Target, a glutaredoxin domain-containing protein from the Terrabacteria group: MKVFLYALSTCYHCQRTKKWLNEHQVDYDFVDVDLAEGEEKKRLVQEVKGLTGTTQFPVFKVGEQFTVGFNEELFKEMLGIT

Starting design, a 64-residue minibinder with three helices: SSPEDDAEFEEFVRRLKRKLRRRGVSDRDIRRYERLQRRLYRNPDDAALEAEIQEYFERIIREQ

Backbone model:
């Protein structure tokens, strides 16, 4: 099951999410969308909007499920941990 | 919040200000963004505030 995070490097809740994932030893990949440039940034923004209907961060994705914002209880549920 | 959490937040603030300056964001907008992030740190479950911050960030980055 693939774990991915769309983030902004200047977003507090994105920092909280990264810290939480690291503390729970979750293997995940991420992208800081605000650090991307040109066509790659445009593609990432459209990808987030297509997935969530918004351009709000963080977007935490496990397989086909996603959630927007920091929600520890939902993160645990999506990851299957207690 | 713990002293460790406060220290981590202050380091986050230092990094975000540096990043915004590198992008050419005005000192006025940097100060406002910092104030909003500090309010969110103190009220982390305030969803309306979070949405306001992200709309503001999108606007200031688009203007660059």
């Amino acid at each position: 099951m693939k774990v991915f995070l769309y983030a902004l490097s200047t977003c507090y809740h994105c920092q909280r999410t990264k810290k939480w994932l690291n503390e729970h030893q979750v293997d995940y990949d991420f992208v800081d969308v605000d650090l991307a440039e040109g066509e790659e940034k445009k593609r990432l923004v459209q990808e987030v909007k297509g997935l969530t209907g918004t351009t709000q961060f963080p977007v935490f994705k496990v397989g086909e499920q996603f959630t927007v914002g920091f929600n520890e209880e939902l993160f645990k549920e999506m990851l299957g941990i207690t | 919040s713990s002293p460790e959490d406060d220290a981590e937040f202050e380091e986050f603030v230092r990094r975000l200000k540096r990043k915004l300056r590198r992008r050419g964001v005005s000192d006025r907008d940097i100060r406002r963004y910092e104030r909003l992030q500090r309010r969110l740190y103190r009220n982390p479950d305030d969803a309306a505030l979070e949405a306001e911050i992200q709309e503001y960030f999108e606007r200031i980055i688009r203007e660059q």

The site centred on the target loop from Leu8 to Cys11 and the following helix, which carries Tyr12, His13, Gln15 and Lys19. Target Asp34, Leu35 and Lys41 formed one flank, and the loop from Thr55 to Phe57 another. All structures and binding effects described here were computed, and none was measured experimentally.

## Step 1: A48E

Predicted binding was essentially unchanged by A48E. Neither alanine nor glutamate at this helix 3 position made a lasting contact with the target. The starting design remained the template.

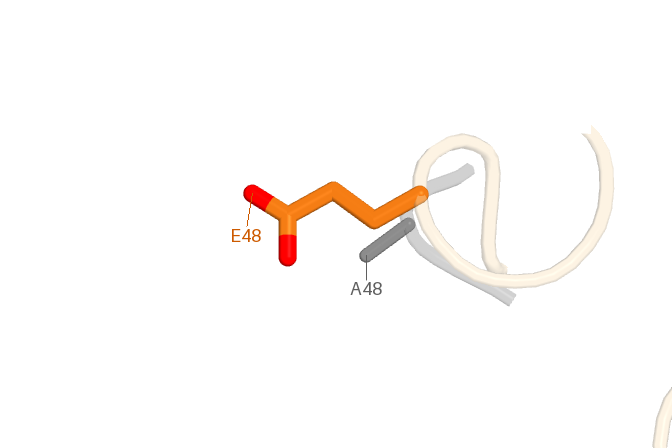
A48E, with no target residue near enough to draw; close-ups show old side chains in gray, new ones in orange and target residues in blue. In every panel, a dashed line is a polar contact in that particular model; a bond that most other predictions lack is treated as absent in the text.

## Step 2: F12V, L16F, E58T

Together, F12V, L16F and E58T gave a predicted loss and were dropped. In helix 1, binder Phe12 had covered target Thr10, Cys11, Tyr12 and Gln15, while binder Leu16 touched Thr10. Binder Glu58 had hydrogen-bonded to target Thr55. The variant had no reliable pose, so the idea that valine was too small to replace the ring is only an inference.

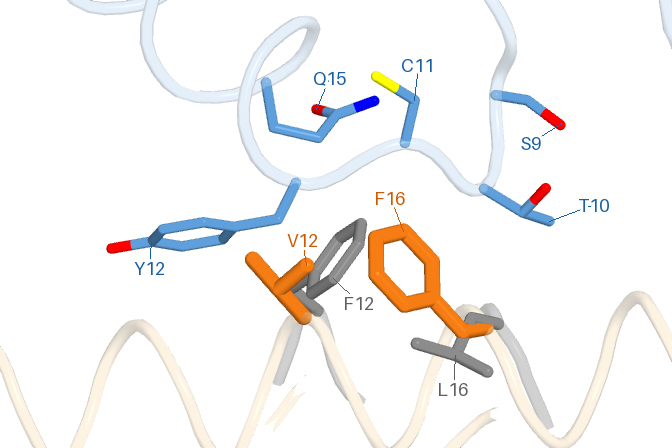
F12V and L16F beside target Thr10, Cys11, Tyr12 and Gln15.

## Step 3: Y33T, Y41W, Q54Y

Y33T, Y41W and Q54Y were predicted to diminish binding, and the template stayed. Binder Tyr33 and Gln54 had hydrogen-bonded to the backbone of target Thr10 and Phe57, respectively, and binder Tyr41 had rested on target Tyr12. A short threonine might not reach as far as Tyr33, but the variant's placement was too uncertain to tell.

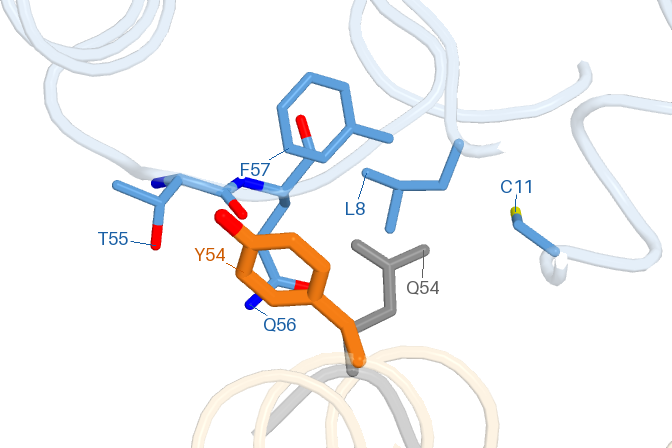
Q54Y, laid onto the earlier design's pose, near target Thr55, Gln56 and Phe57.

## Step 4: E8R, R23M, Y41V

A large predicted loss followed E8R, R23M and Y41V, which were discarded. Binder Glu8 had formed a salt bridge with target Lys19, and binder Arg23 a hydrogen bond to the backbone of target Asp34. No dependable pose emerged. Arginine may have repelled target Lys19, and valine would offer target Tyr12 less surface than a ring.

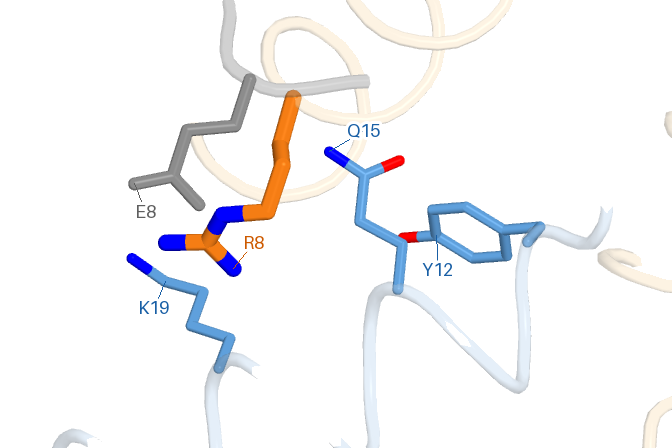
E8R near target Tyr12, Gln15 and Lys19.

## Step 5: E58A

E58A was predicted to boost binding and entered the template. In helix 3, binder Glu58 had hydrogen-bonded to target Thr55, whereas alanine made no persistent contact. The contacts do not explain the gain. Possibly the bond did not repay the cost of desolvating a charge, or alanine steadied the helix.

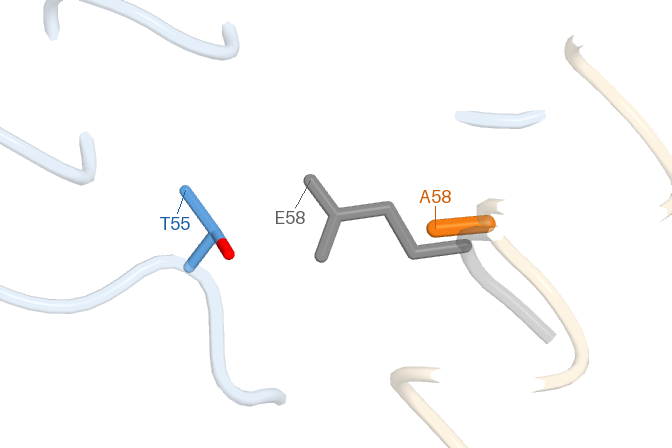
E58A beside target Thr55.

## Step 6: Q54I

With Q54I, predicted binding was sharply reduced, so glutamine stayed. Binder Gln54 had lain against target Gln56 and Phe57 and bonded to the latter's backbone. The variant could not be placed with confidence. A nonpolar side chain branched close to the helix may fit this loop poorly.

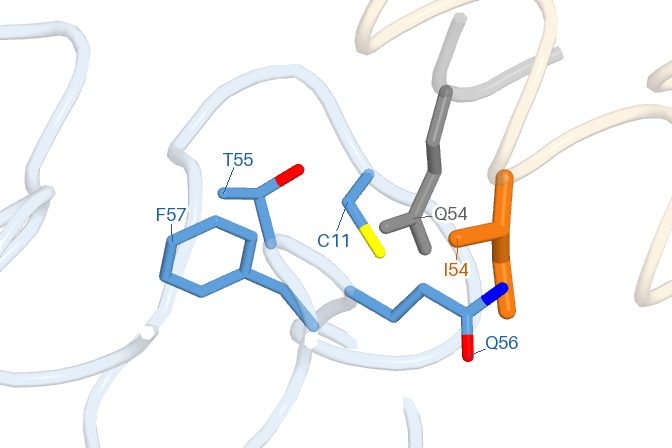
Q54I near target Cys11, Thr55, Gln56 and Phe57.

## Step 7: F9I, F12S, K19S

F9I, F12S and K19S produced a large predicted loss and were not kept. Binder Phe9 had touched target Tyr12, binder Phe12 had spanned the centre of the site, and binder Lys19 had met target Ser9 and Thr10. The new pose was uncertain, but shrinking all three probably stripped much of the packing surface from helix 1.

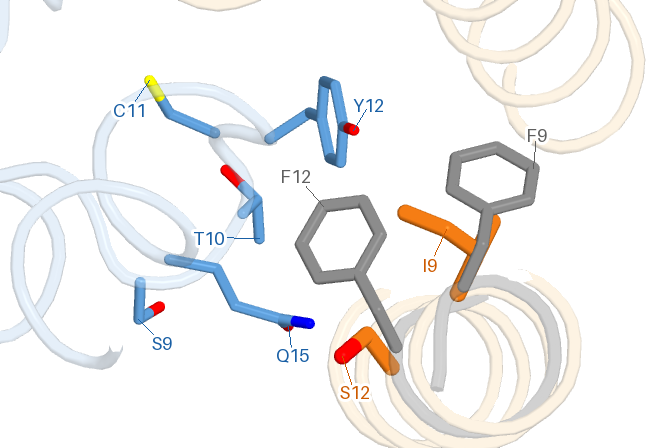
F12S and F9I, laid onto the earlier design's pose, near target Thr10, Cys11, Tyr12 and Gln15.

## Step 8: K19V, R23L, F57M

K19V, R23L and F57M brought a large predicted gain and joined E58A in the template. Binder Val19 packed against target Thr10 and Leu35, where lysine had met Ser9 and Thr10. Binder Arg23 had made a hydrogen bond and a salt bridge with target Asp34 but sat near the like charge of target Lys41; leucine only grazed both. Binder Met57 kept the contact with target Leu8 and gave up those with Thr10 and Asp34.

Elsewhere, binder Leu20 reached target Thr10, and binder Ile61 reached target Leu8. Binder Gln37 moved its hydrogen bond from the backbone of target Thr10 to that of Tyr12, and binder Gln54 stopped packing against target Phe57. Better nonpolar packing and relief of repulsion are plausible causes, though no mutation was tested alone.

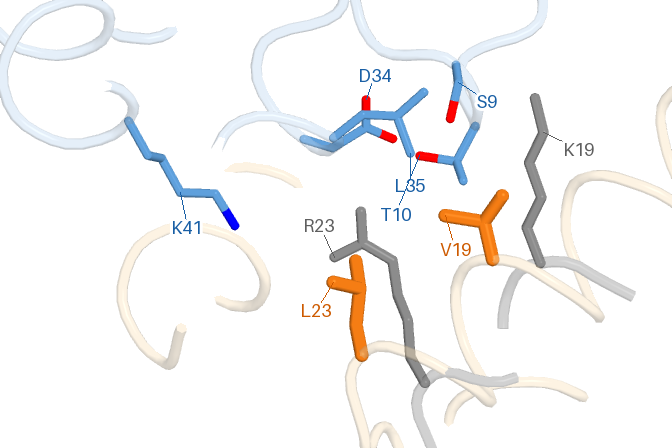
K19V and R23L near target Thr10, Asp34, Leu35 and Lys41.

## Step 9: Y41F

Y41F left predicted binding about level and was not adopted. Either ring at this helix 2 position lay against target Tyr12, suggesting that the hydroxyl added little. Binder Ile61 lost a contact it had with target Phe57, at no evident cost.

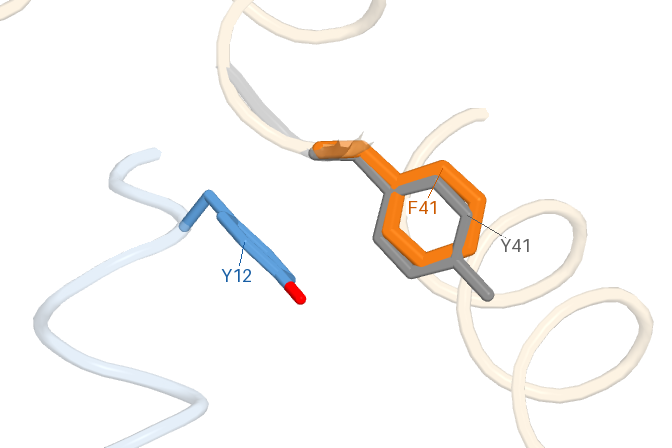
Y41F beside target Tyr12.

## Step 10: Q54I

On the updated template, Q54I caused a large predicted loss and was set aside. Isoleucine still touched target Gln56 but could not bond to the backbone of target Phe57, which also lost its contact with binder Ile61. Placing a branched hydrocarbon beside polar backbone may have been the burden.

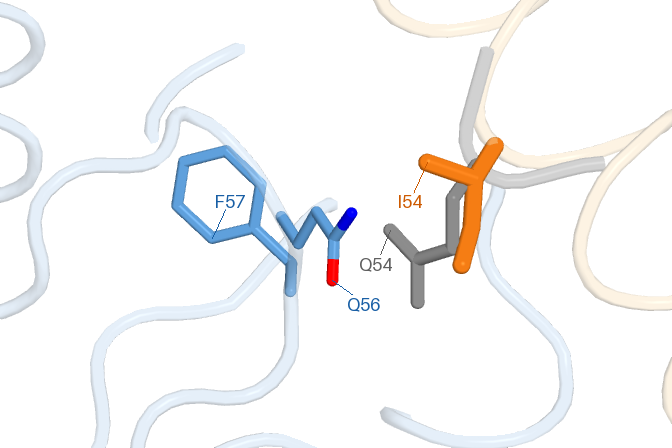
Q54I beside target Gln56 and Phe57.

## Step 11: L16T, V19L, L20T

L16T, V19L and L20T were predicted to diminish binding greatly, and the template held. All three helix 1 positions still touched target Thr10, but binder Leu19 lacked valine's contact with target Leu35. The bond from binder Gln37 returned from target Tyr12 to Thr10. The two smaller, polar threonines probably made a poorer enclosure for target Thr10 and may have weakened the helix.

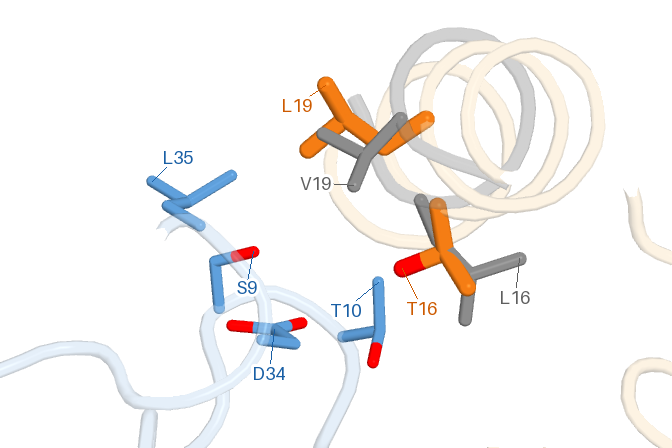
V19L and L16T near target Ser9, Thr10, Asp34 and Leu35.

## Step 12: L20A, L40R, Y41L

After L20A, L40R and Y41L, predicted binding was reduced, and none was retained. Binder Ala20 hardly reached target Thr10. Binder Arg40 hydrogen-bonded to target His13 but lost leucine's contact with target Tyr12, which binder Leu41 still touched.

New contacts formed elsewhere with target Asp34 and the Thr10 backbone, but binder Asp5, Val19 and Glu50 lost theirs with target Lys19, Leu35 and His13, respectively. The additions apparently did not offset the losses.

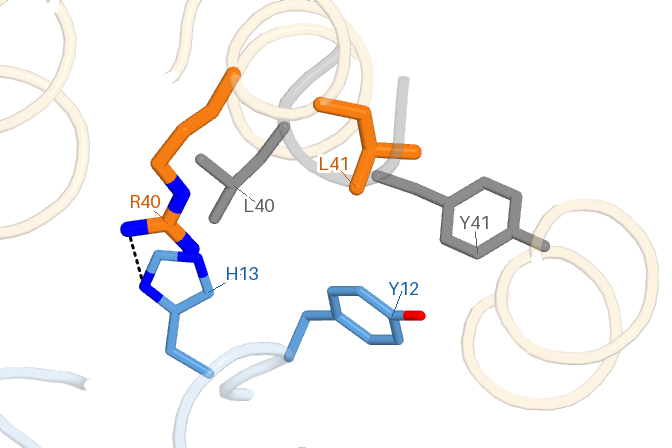
L40R and Y41L beside target Tyr12 and His13.

## Step 13: F9W, L16Y, Q37K

Combining F9W, L16Y and Q37K gave a large predicted loss, leaving the template as it was. No trustworthy pose was found. Bulkier replacements for binder Phe9 and Leu16 may have crowded their partners, target Tyr12 and Thr10, and lysine may have disrupted the bond from binder Gln37 to the target Tyr12 backbone.

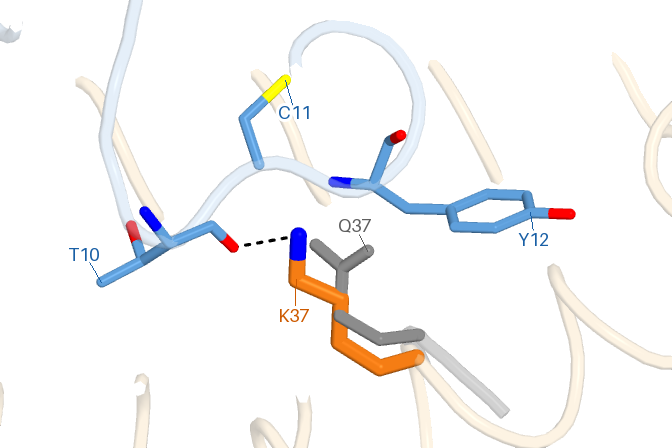
Q37K near target Thr10, Cys11 and Tyr12.

## Step 14: R22P, Q54H, I61L

R22P, Q54H and I61L reduced predicted binding and were dropped. Binder His54 kept glutamine's contacts and added packing against target Phe57. Binder Leu61 met target Asp34 instead of Leu8 and Phe57. Binder position 22 had no stable contact before or after, but proline may have distorted helix 1. These effects could not be separated.

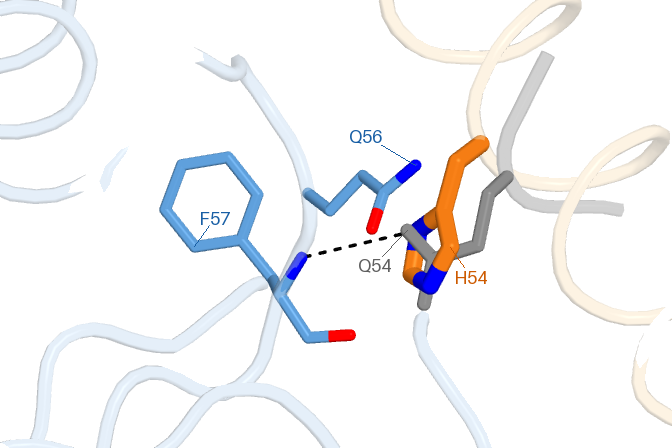
Q54H beside target Gln56 and Phe57.

## Step 15: L40M

L40M made little difference to predicted binding, and leucine stayed. In helix 2, binder Leu40 had touched target Tyr12 and His13, while methionine touched only His13. Binder Ile61 also parted from target Phe57. Neither lost contact seemed essential here.

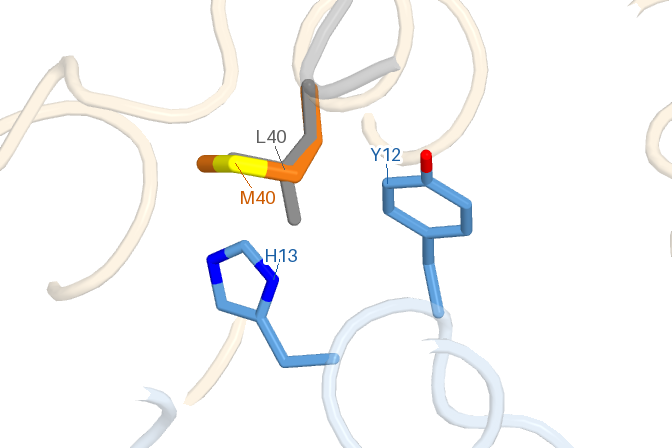
L40M beside target Tyr12 and His13.

## Step 16: Q37D

Q37D led to a predicted loss and was not kept. Binder Gln37 had hydrogen-bonded to the target Tyr12 backbone, whereas aspartate only brushed target Thr10 and Tyr12. Binder Ile61 again lost target Phe57. Aspartate is shorter and cannot donate a hydrogen bond when charged, which probably suited this backbone less well.

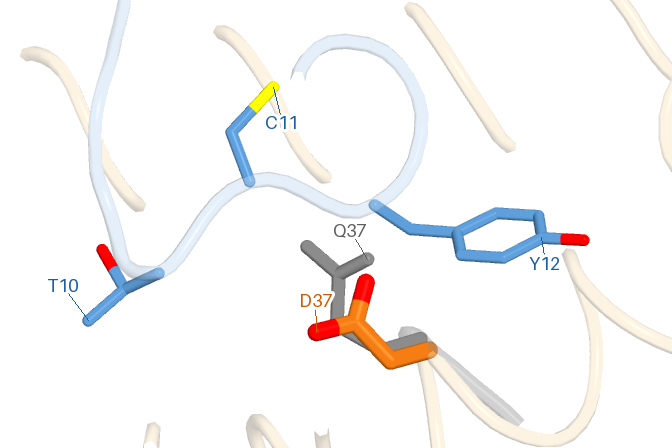
Q37D near target Thr10, Cys11 and Tyr12.

## Step 17: Q37R

Q37R was predicted to diminish binding severely, so binder Gln37 and its bond to target Tyr12 remained. The variant's pose was unreliable. Since both a shorter acid and a longer base did worse, this position appeared to prefer a neutral amide of glutamine's length.

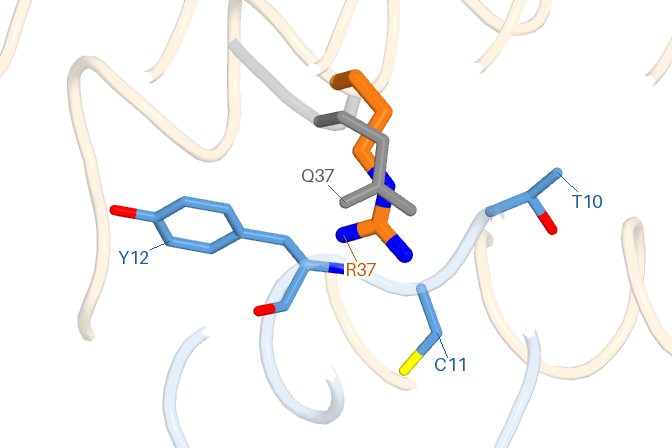
Q37R near target Thr10, Cys11 and Tyr12.

## Step 18: Q54N

With Q54N, predicted binding was roughly unchanged, and the template stood. Binder Asn54 still touched target Gln56 but lacked the bond to the target Phe57 backbone. Losing that bond therefore seems insufficient to explain Q54I; isoleucine's shape or lack of polarity is the likelier cause.

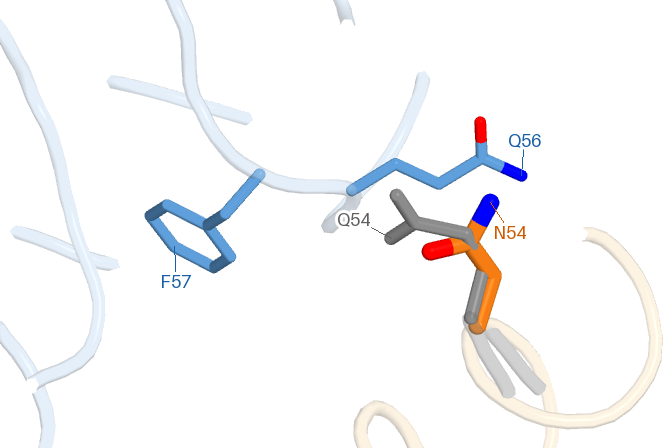
Q54N beside target Gln56 and Phe57.

## Step 19: V19Y, P44Q, Q54Y

V19Y, P44Q and Q54Y resulted in a large predicted loss and were discarded. Binder Val19 had fitted against target Thr10 and Leu35, while binder Pro44, in a loop, had only skimmed target His13 and Arg16. Without a credible pose, the cause stayed open. The tyrosines may have crowded target Thr10 and Gln56, or removing proline may have loosened the loop.

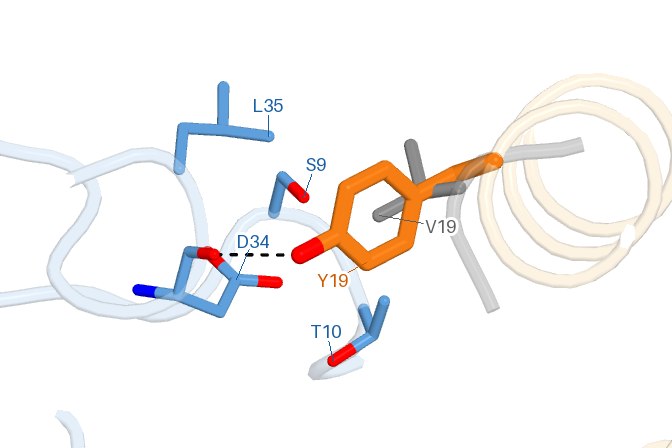
V19Y near target Ser9, Thr10, Asp34 and Leu35.

## The resulting design

The best design was the template from step 8. It carried K19V, R23L, F57M and E58A, and its predicted binding was greatly improved over the start.

Final sequence: SSPEDDAEFEEFVRRLKRVLRRLGVSDRDIRRYERLQRRLYRNPDDAALEAEIQEYMARIIREQ

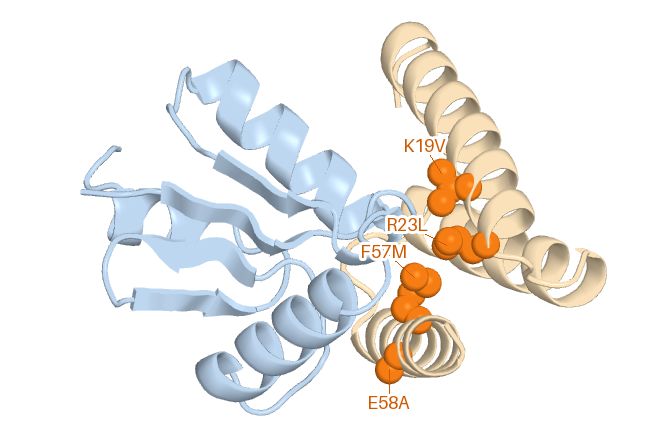
The final complex, with the target in pale blue, the binder in pale orange and side chains that differ from the start as orange spheres.

## What this target wants

The predictions favored a largely nonpolar enclosure for target Thr10, built from binder Phe12, Leu16, Val19, Leu20 and Tyr33, with an uncharged Leu23 near target Lys41. Binder Phe9, Leu40 and Tyr41 covered target Tyr12, with methionine tolerated at 40 and phenylalanine at 41. Binder Met57 and Ile61 covered target Leu8.

Among the polar contacts, they favored glutamine at binder position 37, facing the target backbone, and glutamine or asparagine at 54. Acidic binder residues at 5 and 8 paired with target Lys19, while binder position 58 did better as alanine than as glutamate.

Single mutations argued against aspartate or arginine at binder position 37 and isoleucine at 54. Combined mutations argued, less directly, against shrinking binder Phe12, putting polar or bulky residues around target Thr10, reversing the charge of binder Glu8, and placing proline in helix 1.